# Redesigning a nanobody against 5678_t:CDS:1, a protein from Glomeromycetes

The target is the Glomeromycetes protein 5678_t:CDS:1, and the binder is a nanobody, which reaches its target mainly through three loops called CDR1, CDR2 and CDR3. The site posed a mixed chemical problem. Leu29, Val30 and Leu54 of the target offered greasy surface, but polar Tyr19, Ser22, Gln23 and Thr26 lay close by, along with the positive charges of Arg27 and Arg55. A good binder had to cover the greasy part without leaving the polar groups unsatisfied.

Target sequence: MPLDPEEEKIFHVGEKTKYQFSQVITRYLVKNNLSEAEIANRLGLDKNATAKLLRGYVENFSLDSLIAYVDKLHLPLQQAQSTNADVR

Starting nanobody: QVQLQESGGGLVQAGGSLRLSCAASGSIADYFLMGWYRQAPGKEREFVAGIYAVGIINYADSVKGRFTISRDNAKNTVYLQMNSLKPEDTAVYYCAVGPRGGGKNLGNLSEDDAYWGQGTQVTVSS

The two are predicted to dock like this:
């Protein structure tokens, strides 16, 4: 079934972006000045998993798990954007 | 461990530009943050700009819009382009990387969790 342009954009972003979930989590941690231990506790992760997540080593995380982590932090799960916004 | 060498400092008139470089002697791929701090005489060291492992960039409010951090992973080097310099930017600028893991203050490096360069002087005259 062919996707319309907006559905295709959403599908492409969702398919791609375990790394982008690690970026969202890292931005939250940086803005709130949290320790690795604090973010680990909030996400229910052990120390090694947390270190991998924050450094972008996300191959062994499922997309469902990453979505759950973002939800636990009460962050918006907006994935319909065509470009990254840089923080300046 | 990792050795950091800053370069590019110097004397410049207000409104001018400088580009700082920080070359690492080894791989920095596993560090959470690589960035720049500065210390003016009689003041505490303060964060200036950082690039994080996952590509997020953060700037101190006092330099936003004037300074740009960038990274060349192939050369293990980070850069700080400083434009529209002001006398209050006068300081010793230090490059820092860390933590490799288990960091205590991930929004700002602690001195115990980081490797530091020796610093490069930036002086902005009126």
């Amino acid at each position: 079934m062919p996707l319309d342009p907006e559905e295709e954009k959403i599908f492409h972003v969702g398919e791609k972006t375990k790394y982008q979930f690690s970026q969202v989590i890292t931005r939250y941690l940086v803005k709130n000045n949290l320790s690795e231990a604090e973010i680990a506790n909030r996400l229910g992760l052990d120390k090694n998993a947390t270190a991998k997540l924050l450094r972008g080593y996300v191959e062994n995380f499922s997309l469902d798990s990453l979505i759950a982590y973002v939800d636990k932090l009460h962050l918006p799960l907006q994935q319909a954007q065509s470009t990254n916004a840089d923080v300046r | 461990q990792v050795q950091l060498q800053e370069s590019g400092g110097g004397l410049v008139q207000a409104g001018g530009s400088l580009r700082l470089s920080c070359a690492a002697s080894g791989s920095i791929a596993d560090y959470f943050l690589m960035g720049w701090y500065r210390q003016a005489p009689g003041k505490e060291r303060e964060f200036v700009a950082g690039i994080y492992a996952v590509g997020i960039i953060n700037y101190a409010d006092s330099v936003k819009g004037r300074f740009t951090i960038s990274r060349d992973n192939a050369k293990n080097t980070v850069y700080l382009q400083m434009n529209s310099l002001k006398p209050e930017d006068t300081a010793v600028y230090y490059c820092a990387v860390g933590p490799r893991g288990g960091g205590k203050n991930l929004g700002n490096l602690s001195e115990d969790d980081a490797y530091w360069g020796q610093g490069t002087q930036v002086t902005v005259s009126s």

Residues are numbered sequentially along each chain, not by an antibody scheme. In the starting model, CDR2 did much of the work: Val54 lay against the target's Tyr19, Ser22, Gln23, Thr26 and Arg55, and Ile56 against Gln23 and Arg27. Phe32 in CDR1 covered Thr26, Leu29 and Leu54. Structures and outcomes alike are computed, not measured: each change in binding reflects how a structure prediction model scored that variant's interface. Each variant was built on the running best, meaning the best design so far.

1. The first variant carried A53E. Ala53, a small CDR2 residue, rested against the target's Arg55. I'd call A53E a predicted loser for binding the target, so the starting design remained the running best. The model no longer placed the binder with confidence, which leaves no reliable contacts to read. Opposite charges might have been expected to attract here, but glutamate is also much larger than alanine, and its bulk probably did not suit this close contact.

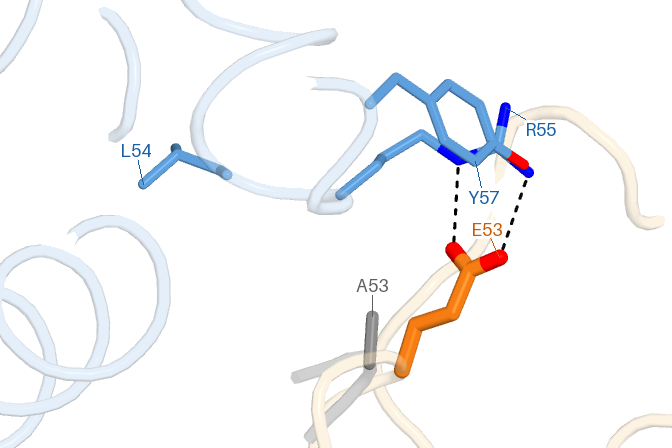
Close-up of A53E, with the old side chain in gray, the new one in orange and the target's Leu54, Arg55 and Tyr57 in blue. In every panel, a dashed line is a polar contact in that particular model; the text follows the consensus of the predictions, so the two can differ.

2. The next variant combined two CDR3 mutations, P99D and K104S. The backbone of Pro99 hydrogen-bonded to the target's Arg55, while Lys104 only grazed Ser35. Computationally, the binder carrying P99D and K104S bound favorably compared with the running best, and it was carried forward. Asp99 made only slight contact with Arg55, Ser104 had no lasting contact, and the binder's Asn105 gained a hydrogen bond to the target's Asn33. A negative charge near Arg55 may have helped, but the two mutations were not separated.

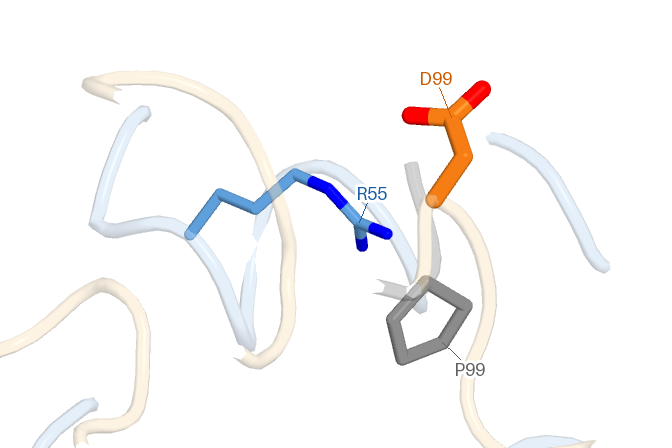
Close-up of P99D beside the target's Arg55.

3. G103P changed another CDR3 position. Gly103 sat at the edge of the interface, just reaching the target's Ser35. The predicted effect of G103P on binding, judged against the running best, was a large reduction, and the mutation was dropped. The model lost its confident placement of the binder. Glycine is the most flexible residue and proline the most rigid, so the likeliest explanation is that the loop could no longer adopt the shape it needed.

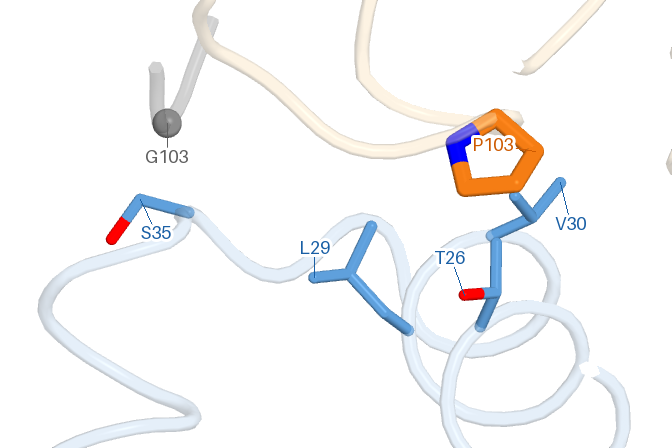
Close-up of G103P, laid onto the earlier design's pose, with the target's Thr26, Leu29, Val30 and Ser35.

4. Four mutations came together here: A53G, V54N and G55D in CDR2, and G107R in CDR3. Ala53 packed on the target's Arg55. Val54 packed on Tyr19, Gln23, Thr26 and Arg55, and its backbone hydrogen-bonded to Gln23. Gly55 and Gly107 had no steady contact. The predicted outcome of the four mutations for engagement of the target was an improvement, and all were carried forward. Asn54 now hydrogen-bonded to Ser22 and Thr26, with its side chain also reaching the backbone of Ser22, and its own backbone bonded to Tyr19, Gln23 and Leu54. Asp55 hydrogen-bonded to Tyr19, Gly53 bonded backbone to backbone with Leu54, and Arg107 came near Asn33. In exchange, Phe32 lost its packing on Leu29, and Asn105 traded its hydrogen bond to Asn33 for packing on Leu34 and Ser35. A polar side chain at 54 plausibly suits these polar neighbors better than valine, though no single mutation can claim the gain.

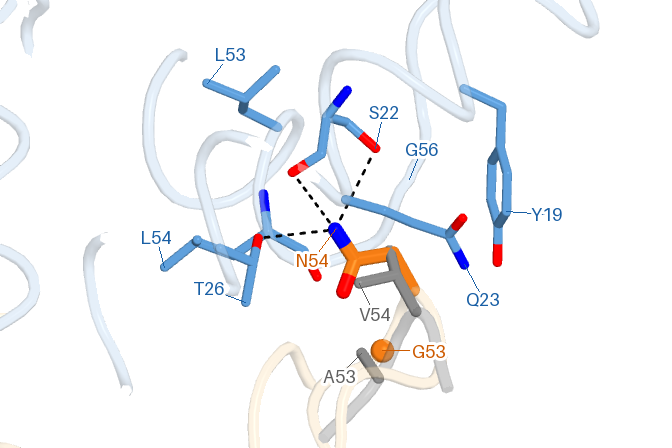
Close-up of V54N and A53G among the target's Tyr19, Ser22, Gln23, Thr26, Leu53, Leu54 and Gly56.

5. This variant paired I56V in CDR2 with L106Y in CDR3. Ile56 packed on the target's Gln23, Thr26 and Arg27, whereas Leu106 touched nothing steadily. I'd call the pair a predicted winner for binding the target, and it joined the running best. Val56 kept the same neighbors as isoleucine, and Tyr106 now packed on Val30. The binder's Asp30 also gained a hydrogen bond to Tyr57, while Tyr52 lost packing on Leu29 and Leu54, and Gly53 lost its backbone bond to Leu54. The new aromatic contact with Val30 is a reasonable source of the gain, but the pair was not split.

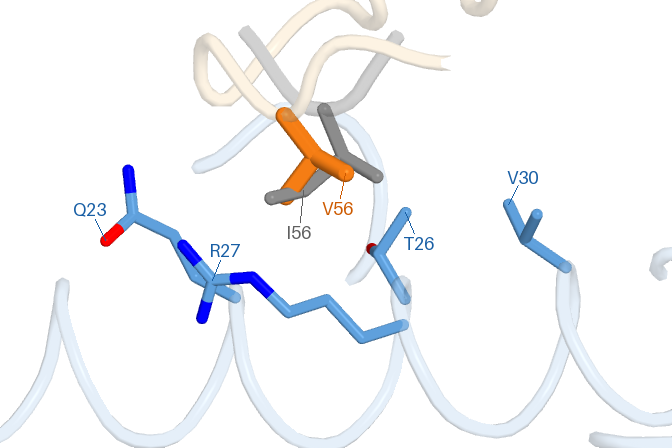
Close-up of I56V with the target's Gln23, Thr26, Arg27 and Val30.

6. Y31S in CDR1 was tried with D55F in CDR2. Tyr31 made slight contact with the target's Arg55, and Asp55 hydrogen-bonded to Tyr19. Computationally, the binder carrying Y31S and D55F bound far less favorably than the running best, which stayed in place. No trustworthy pose emerged. Phenylalanine cannot replace aspartate's hydrogen bond to Tyr19, which may be part of the reason, but the loss of Tyr31 is tangled up with it.

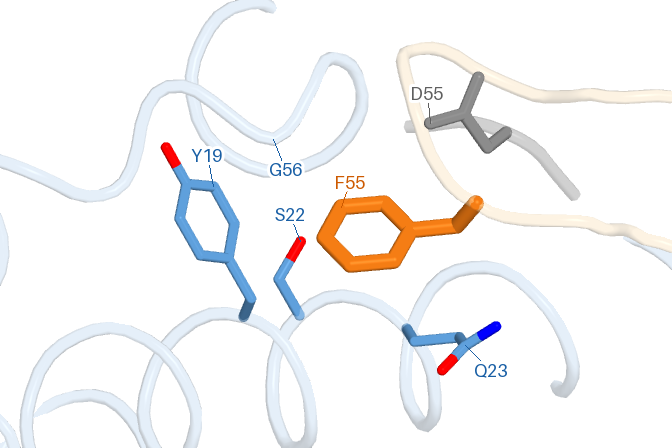
Close-up of D55F near the target's Tyr19, Ser22, Gln23 and Gly56.

7. N58I tested the far end of CDR2, where Asn58 packed on the target's Val30. The predicted effect of N58I on binding, judged against the running best, was neutral, so the design was left unchanged. Ile58 packed on Val30 as asparagine had. Elsewhere, Tyr52 regained packing on Leu54, Gly53 regained its backbone bond to Leu54, and the side chain of Asn54 bonded to the backbone of Leu53, while Asp30 lost its hydrogen bond to Tyr57. A greasier side chain seems to have added little where the existing one already covered Val30.

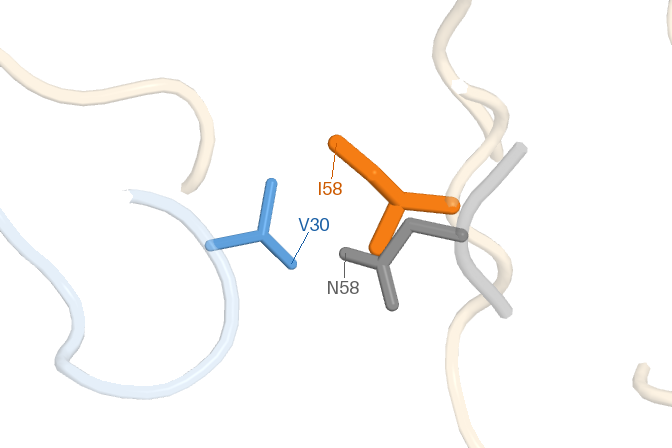
Close-up of N58I against the target's Val30.

8. F32Q and Y52L replaced two aromatic residues at once. Phe32 packed on the target's Leu29, Glu36 and Leu54, and Tyr52 on Thr26 and Val30. The predicted outcome of F32Q with Y52L for engagement of the target was a heavy loss, and neither was kept. Gln32 hydrogen-bonded to Glu36 and packed on Glu36 and Arg55, but it no longer covered the two leucines. Leu52 still packed on Thr26 and Val30, and Asn54 added packing on Thr26 and Arg55. One new polar contact probably could not make up for the lost aromatic surface.

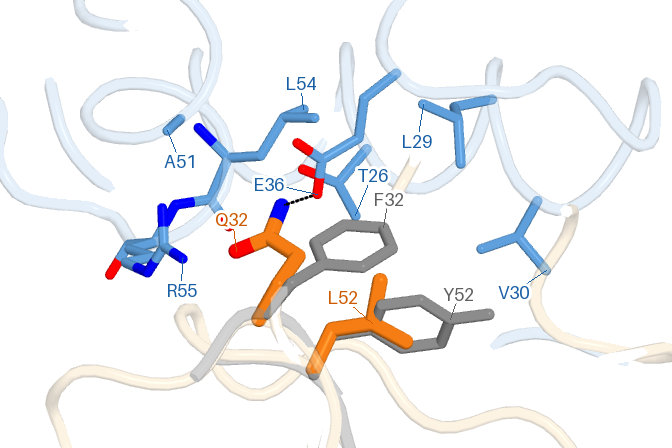
Close-up of F32Q and Y52L with the target's Thr26, Leu29, Val30, Glu36, Ala51, Leu54 and Arg55.

9. A29S in CDR1 came with N54D in CDR2. Ala29 lightly touched the target's Tyr57. Asn54 held its hydrogen bonds to Ser22 and Thr26, and its backbone bonded to Tyr19 and Gln23. I'd call A29S with N54D a clear predicted loser for binding the target, and the running best stood. The binder's placement became uncertain. Aspartate is close to asparagine in size but carries a negative charge, so it may not satisfy the same polar neighbors. A29S could also have contributed.

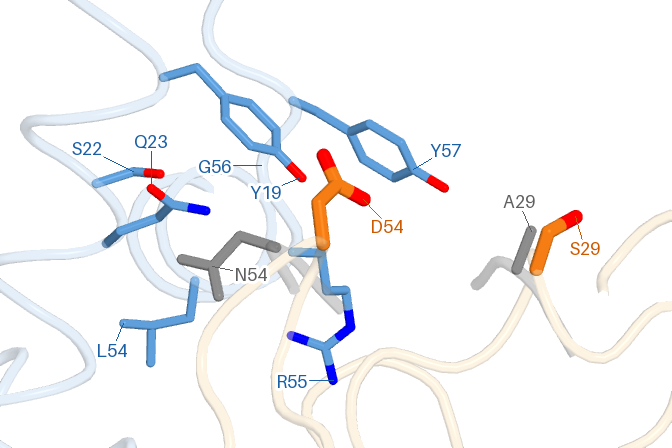
Close-up of N54D and A29S, laid onto the earlier design's pose, with the target's Tyr19, Ser22, Gln23, Leu54, Arg55, Gly56 and Tyr57.

10. Y52K and G53T altered neighboring CDR2 positions. Tyr52 packed on the target's Thr26 and Val30, and Gly53 lay lightly against Tyr19, Leu54 and Arg55. Computationally, the binder carrying Y52K and G53T bound much less favorably than the running best, and both mutations were set aside. The model gave no dependable arrangement. Lysine puts a positive charge where an aromatic ring had covered Val30, a likely handicap, though the added bulk of threonine may matter as well.

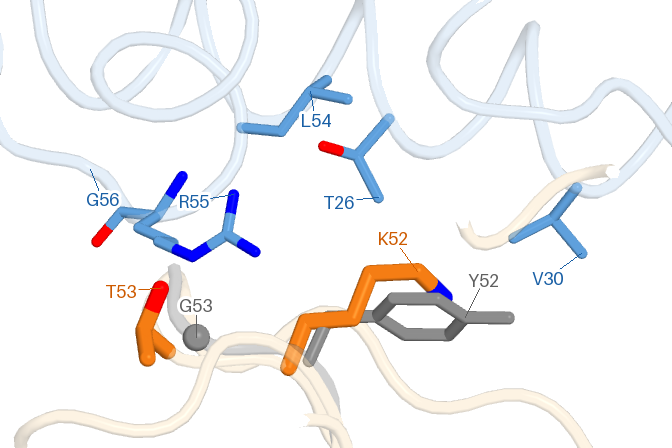
Close-up of Y52K and G53T, laid onto the earlier design's pose, with the target's Thr26, Val30, Leu54, Arg55 and Gly56.

11. F32R in CDR1 was combined with D55E in CDR2. Phe32 covered the target's Leu29, Glu36 and Leu54, and Asp55 hydrogen-bonded to Tyr19. The predicted effect of F32R and D55E on binding, judged against the running best, was a large reduction, so the earlier residues stayed. Again the pose could not be trusted. Arginine might have paired with Glu36, but its charge is a poor match for the leucines. Glutamate keeps aspartate's charge on a longer side chain, and its share of the loss is unknown.

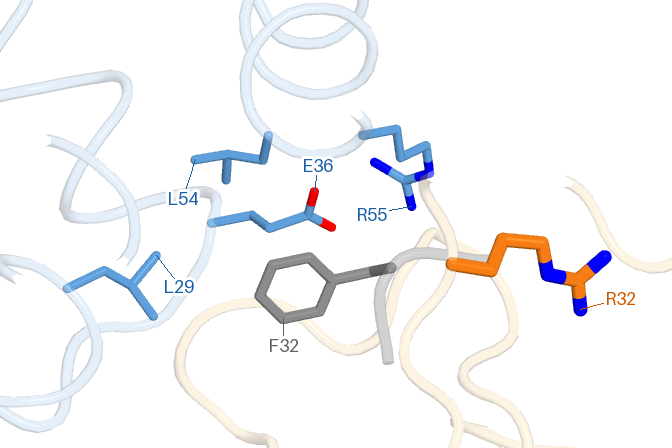
Close-up of F32R, laid onto the earlier design's pose, with the target's Leu29, Glu36, Leu54 and Arg55.

12. N54V returned valine to position 54, alongside S104K in CDR3. Asn54 held its network with the target's Tyr19, Ser22, Gln23 and Thr26, and Ser104 lightly touched Ser35 and Glu36. The predicted outcome of N54V with S104K for engagement of the target was a severe loss, and the running best was retained. Val54 packed on Tyr19, Gln23 and Arg55 and kept a backbone bond to Gln23, but the bonds to Ser22 and Thr26 were gone. Lys104 found no steady partner, and the whole binder shifted. Phe32 moved onto Thr26 and off Glu36, Tyr106 reached Leu29, Tyr52 left Thr26, and Asp30 lost its backbone bond to Arg55. Valine's inability to hydrogen-bond through its side chain fits the loss.

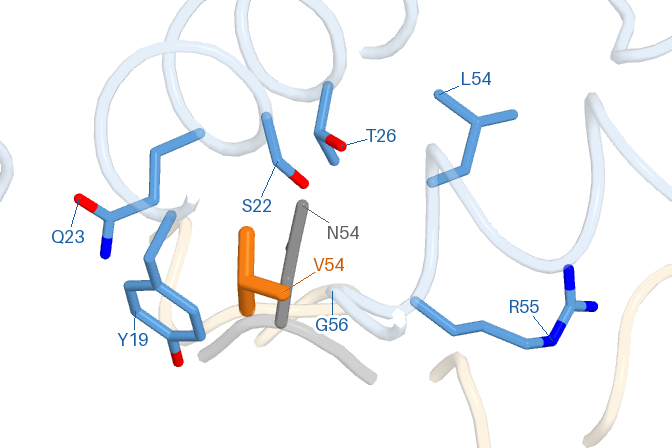
Close-up of N54V with the target's Tyr19, Ser22, Gln23, Thr26, Leu54, Arg55 and Gly56.

13. N54V appeared again, this time with Y106L in CDR3. Asn54 made the same polar contacts as before, and Tyr106 packed on the target's Val30. I'd call N54V with Y106L a strong predicted loser for binding the target, and it was not carried forward. No confident placement remained. The result agrees with the previous variant about valine at 54, but both times another mutation came along, so the evidence is suggestive, not clean.

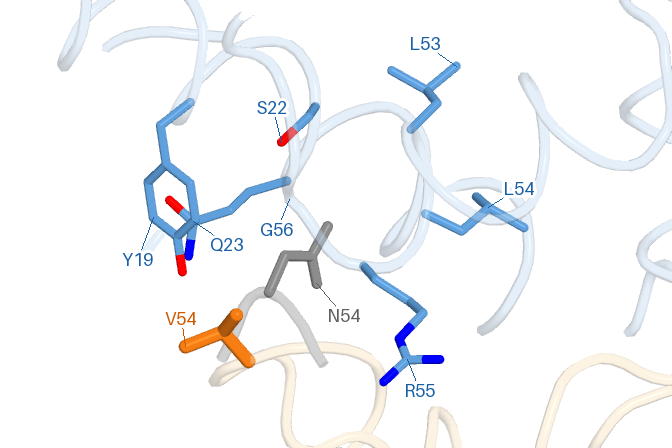
Close-up of N54V with the target's Tyr19, Ser22, Gln23, Leu53, Leu54, Arg55 and Gly56.

14. N58S in CDR2 was joined by G101Y in CDR3. Asn58 packed on the target's Val30, while Gly101 had no steady contact. Computationally, the binder carrying N58S and G101Y bound unfavorably compared with the running best, which was kept. Ser58 scarcely reached Val30, yet Tyr101 packed on Glu36, Ala37, Ala40 and Lys47. The contacts do not fully explain the result. The smaller serine may have cost some cover over Val30, and the new tyrosine contacts evidently did not compensate.

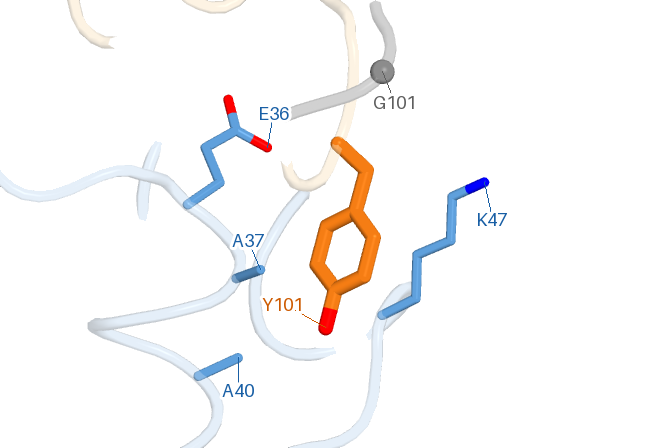
Close-up of G101Y, with the old binder laid onto the new pose and the target's Glu36, Ala37, Ala40 and Lys47.

15. M34A changed a CDR1 residue that did not touch the target. The predicted effect of M34A on binding, judged against the running best, was an improvement, and alanine was carried forward. Ala34 made no contact either. Nearby loops did change: Asn54 gained a backbone bond to the target's Leu54 and packing on Arg55, and Tyr106 added packing on Asn33. Any benefit must be indirect. The smaller side chain may have let the loops settle differently, but the contacts alone cannot show that.

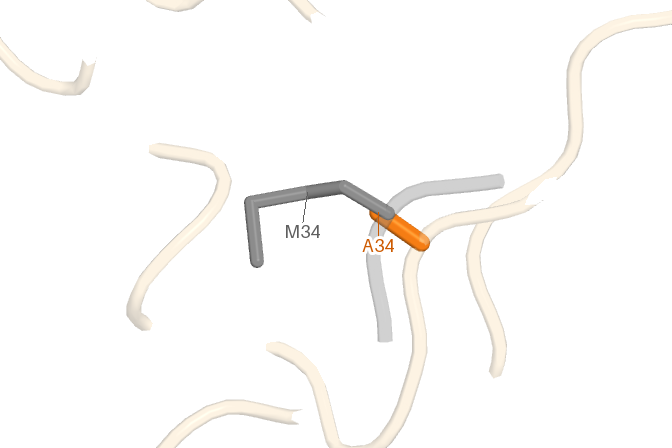
Close-up of M34A, where no target residue is close enough to be drawn.

16. Y52L was tried again, now with N105M in CDR3. Tyr52 packed on the target's Thr26 and Val30, and Asn105 on Asn33. The predicted outcome of Y52L and N105M for engagement of the target was a large loss, and the running best did not change. Leu52 kept Val30 but not Thr26, and Met105 held no steady contact. Asn54 gained packing on Thr26, while Phe32 came away from Leu29 and Glu36. Leucine is greasy but lacks tyrosine's aromatic ring, which may matter here, with N105M a possible contributor.

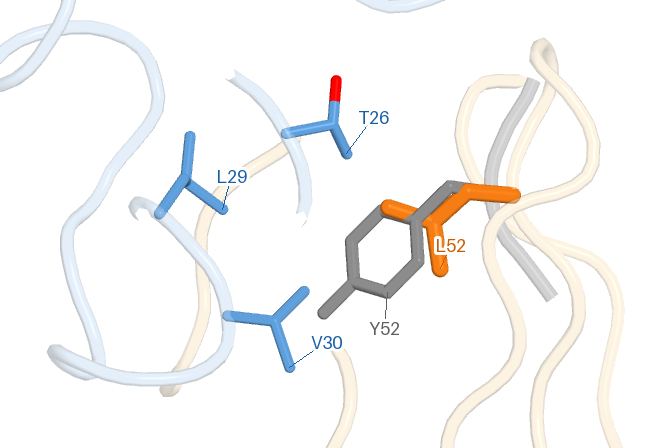
Close-up of Y52L with the target's Thr26, Leu29 and Val30.

17. R100H and Y106F both fell in CDR3. Arg100 packed on the target's Ala51, and Tyr106 on Val30 and Asn33. I'd call R100H with Y106F a predicted loser for binding the target, so neither replaced its predecessor. His100 just brushed Glu36, and Phe106 had no steady contact. Phe32 also lost Glu36, and Arg107 lost Asn33. Phenylalanine differs from tyrosine only in lacking the hydroxyl group, so that polar group may help hold residue 106 in place, although R100H blurs the comparison.

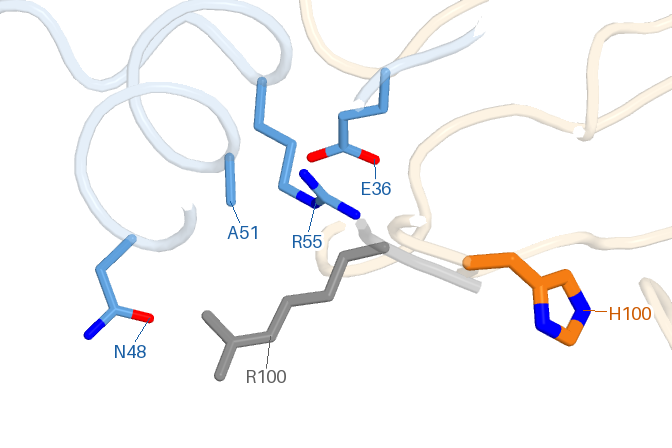
Close-up of R100H with the target's Glu36, Asn48, Ala51 and Arg55.

The best design overall was the one that gained M34A. It combined M34A, A53G, V54N, G55D, I56V, P99D, K104S, L106Y and G107R, and its predicted binding was far better than that of the starting nanobody. Whether it binds in reality is unknown.

Final nanobody: QVQLQESGGGLVQAGGSLRLSCAASGSIADYFLAGWYRQAPGKEREFVAGIYGNDVINYADSVKGRFTISRDNAKNTVYLQMNSLKPEDTAVYYCAVGDRGGGSNYRNLSEDDAYWGQGTQVTVSS

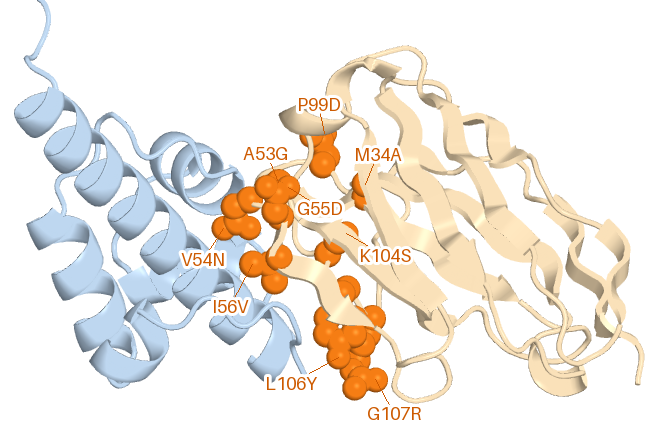
The whole final complex, with the target in pale blue, the binder in pale orange and the side chains that differ from the start as orange spheres.

What this target wants, as far as the predictions go, is a polar center with aromatic cover around it. At the center they favor asparagine at binder position 54, facing the target's Tyr19, Ser22, Gln23 and Thr26. Valine and aspartate there both accompanied large losses, though always with a second mutation. Beside it, position 53 seems to call for a very small residue: glutamate alone did worse, and threonine was part of a failed pair. Aspartate at 55 can bond to Tyr19, and the variants with phenylalanine or glutamate there fared badly, again in company.

For the greasy surface, the predictions favor phenylalanine at 32 over Leu29 and Leu54, and tyrosine at 52 over Val30. Polar or charged replacements at 32, and leucine or lysine at 52, appeared only in variants that lost heavily. Tyrosine at 106 looks useful against Val30 and Asn33, while valine at 56 is compatible with a good interface. Position 58 tolerated isoleucine as readily as asparagine, so it offers less leverage.

Two cautions remain. Proline at 103 is best avoided, since that mutation was tested alone and lost heavily. And contacts are not the whole story: M34A helped without touching the target, while G101Y added contacts in a variant that did worse.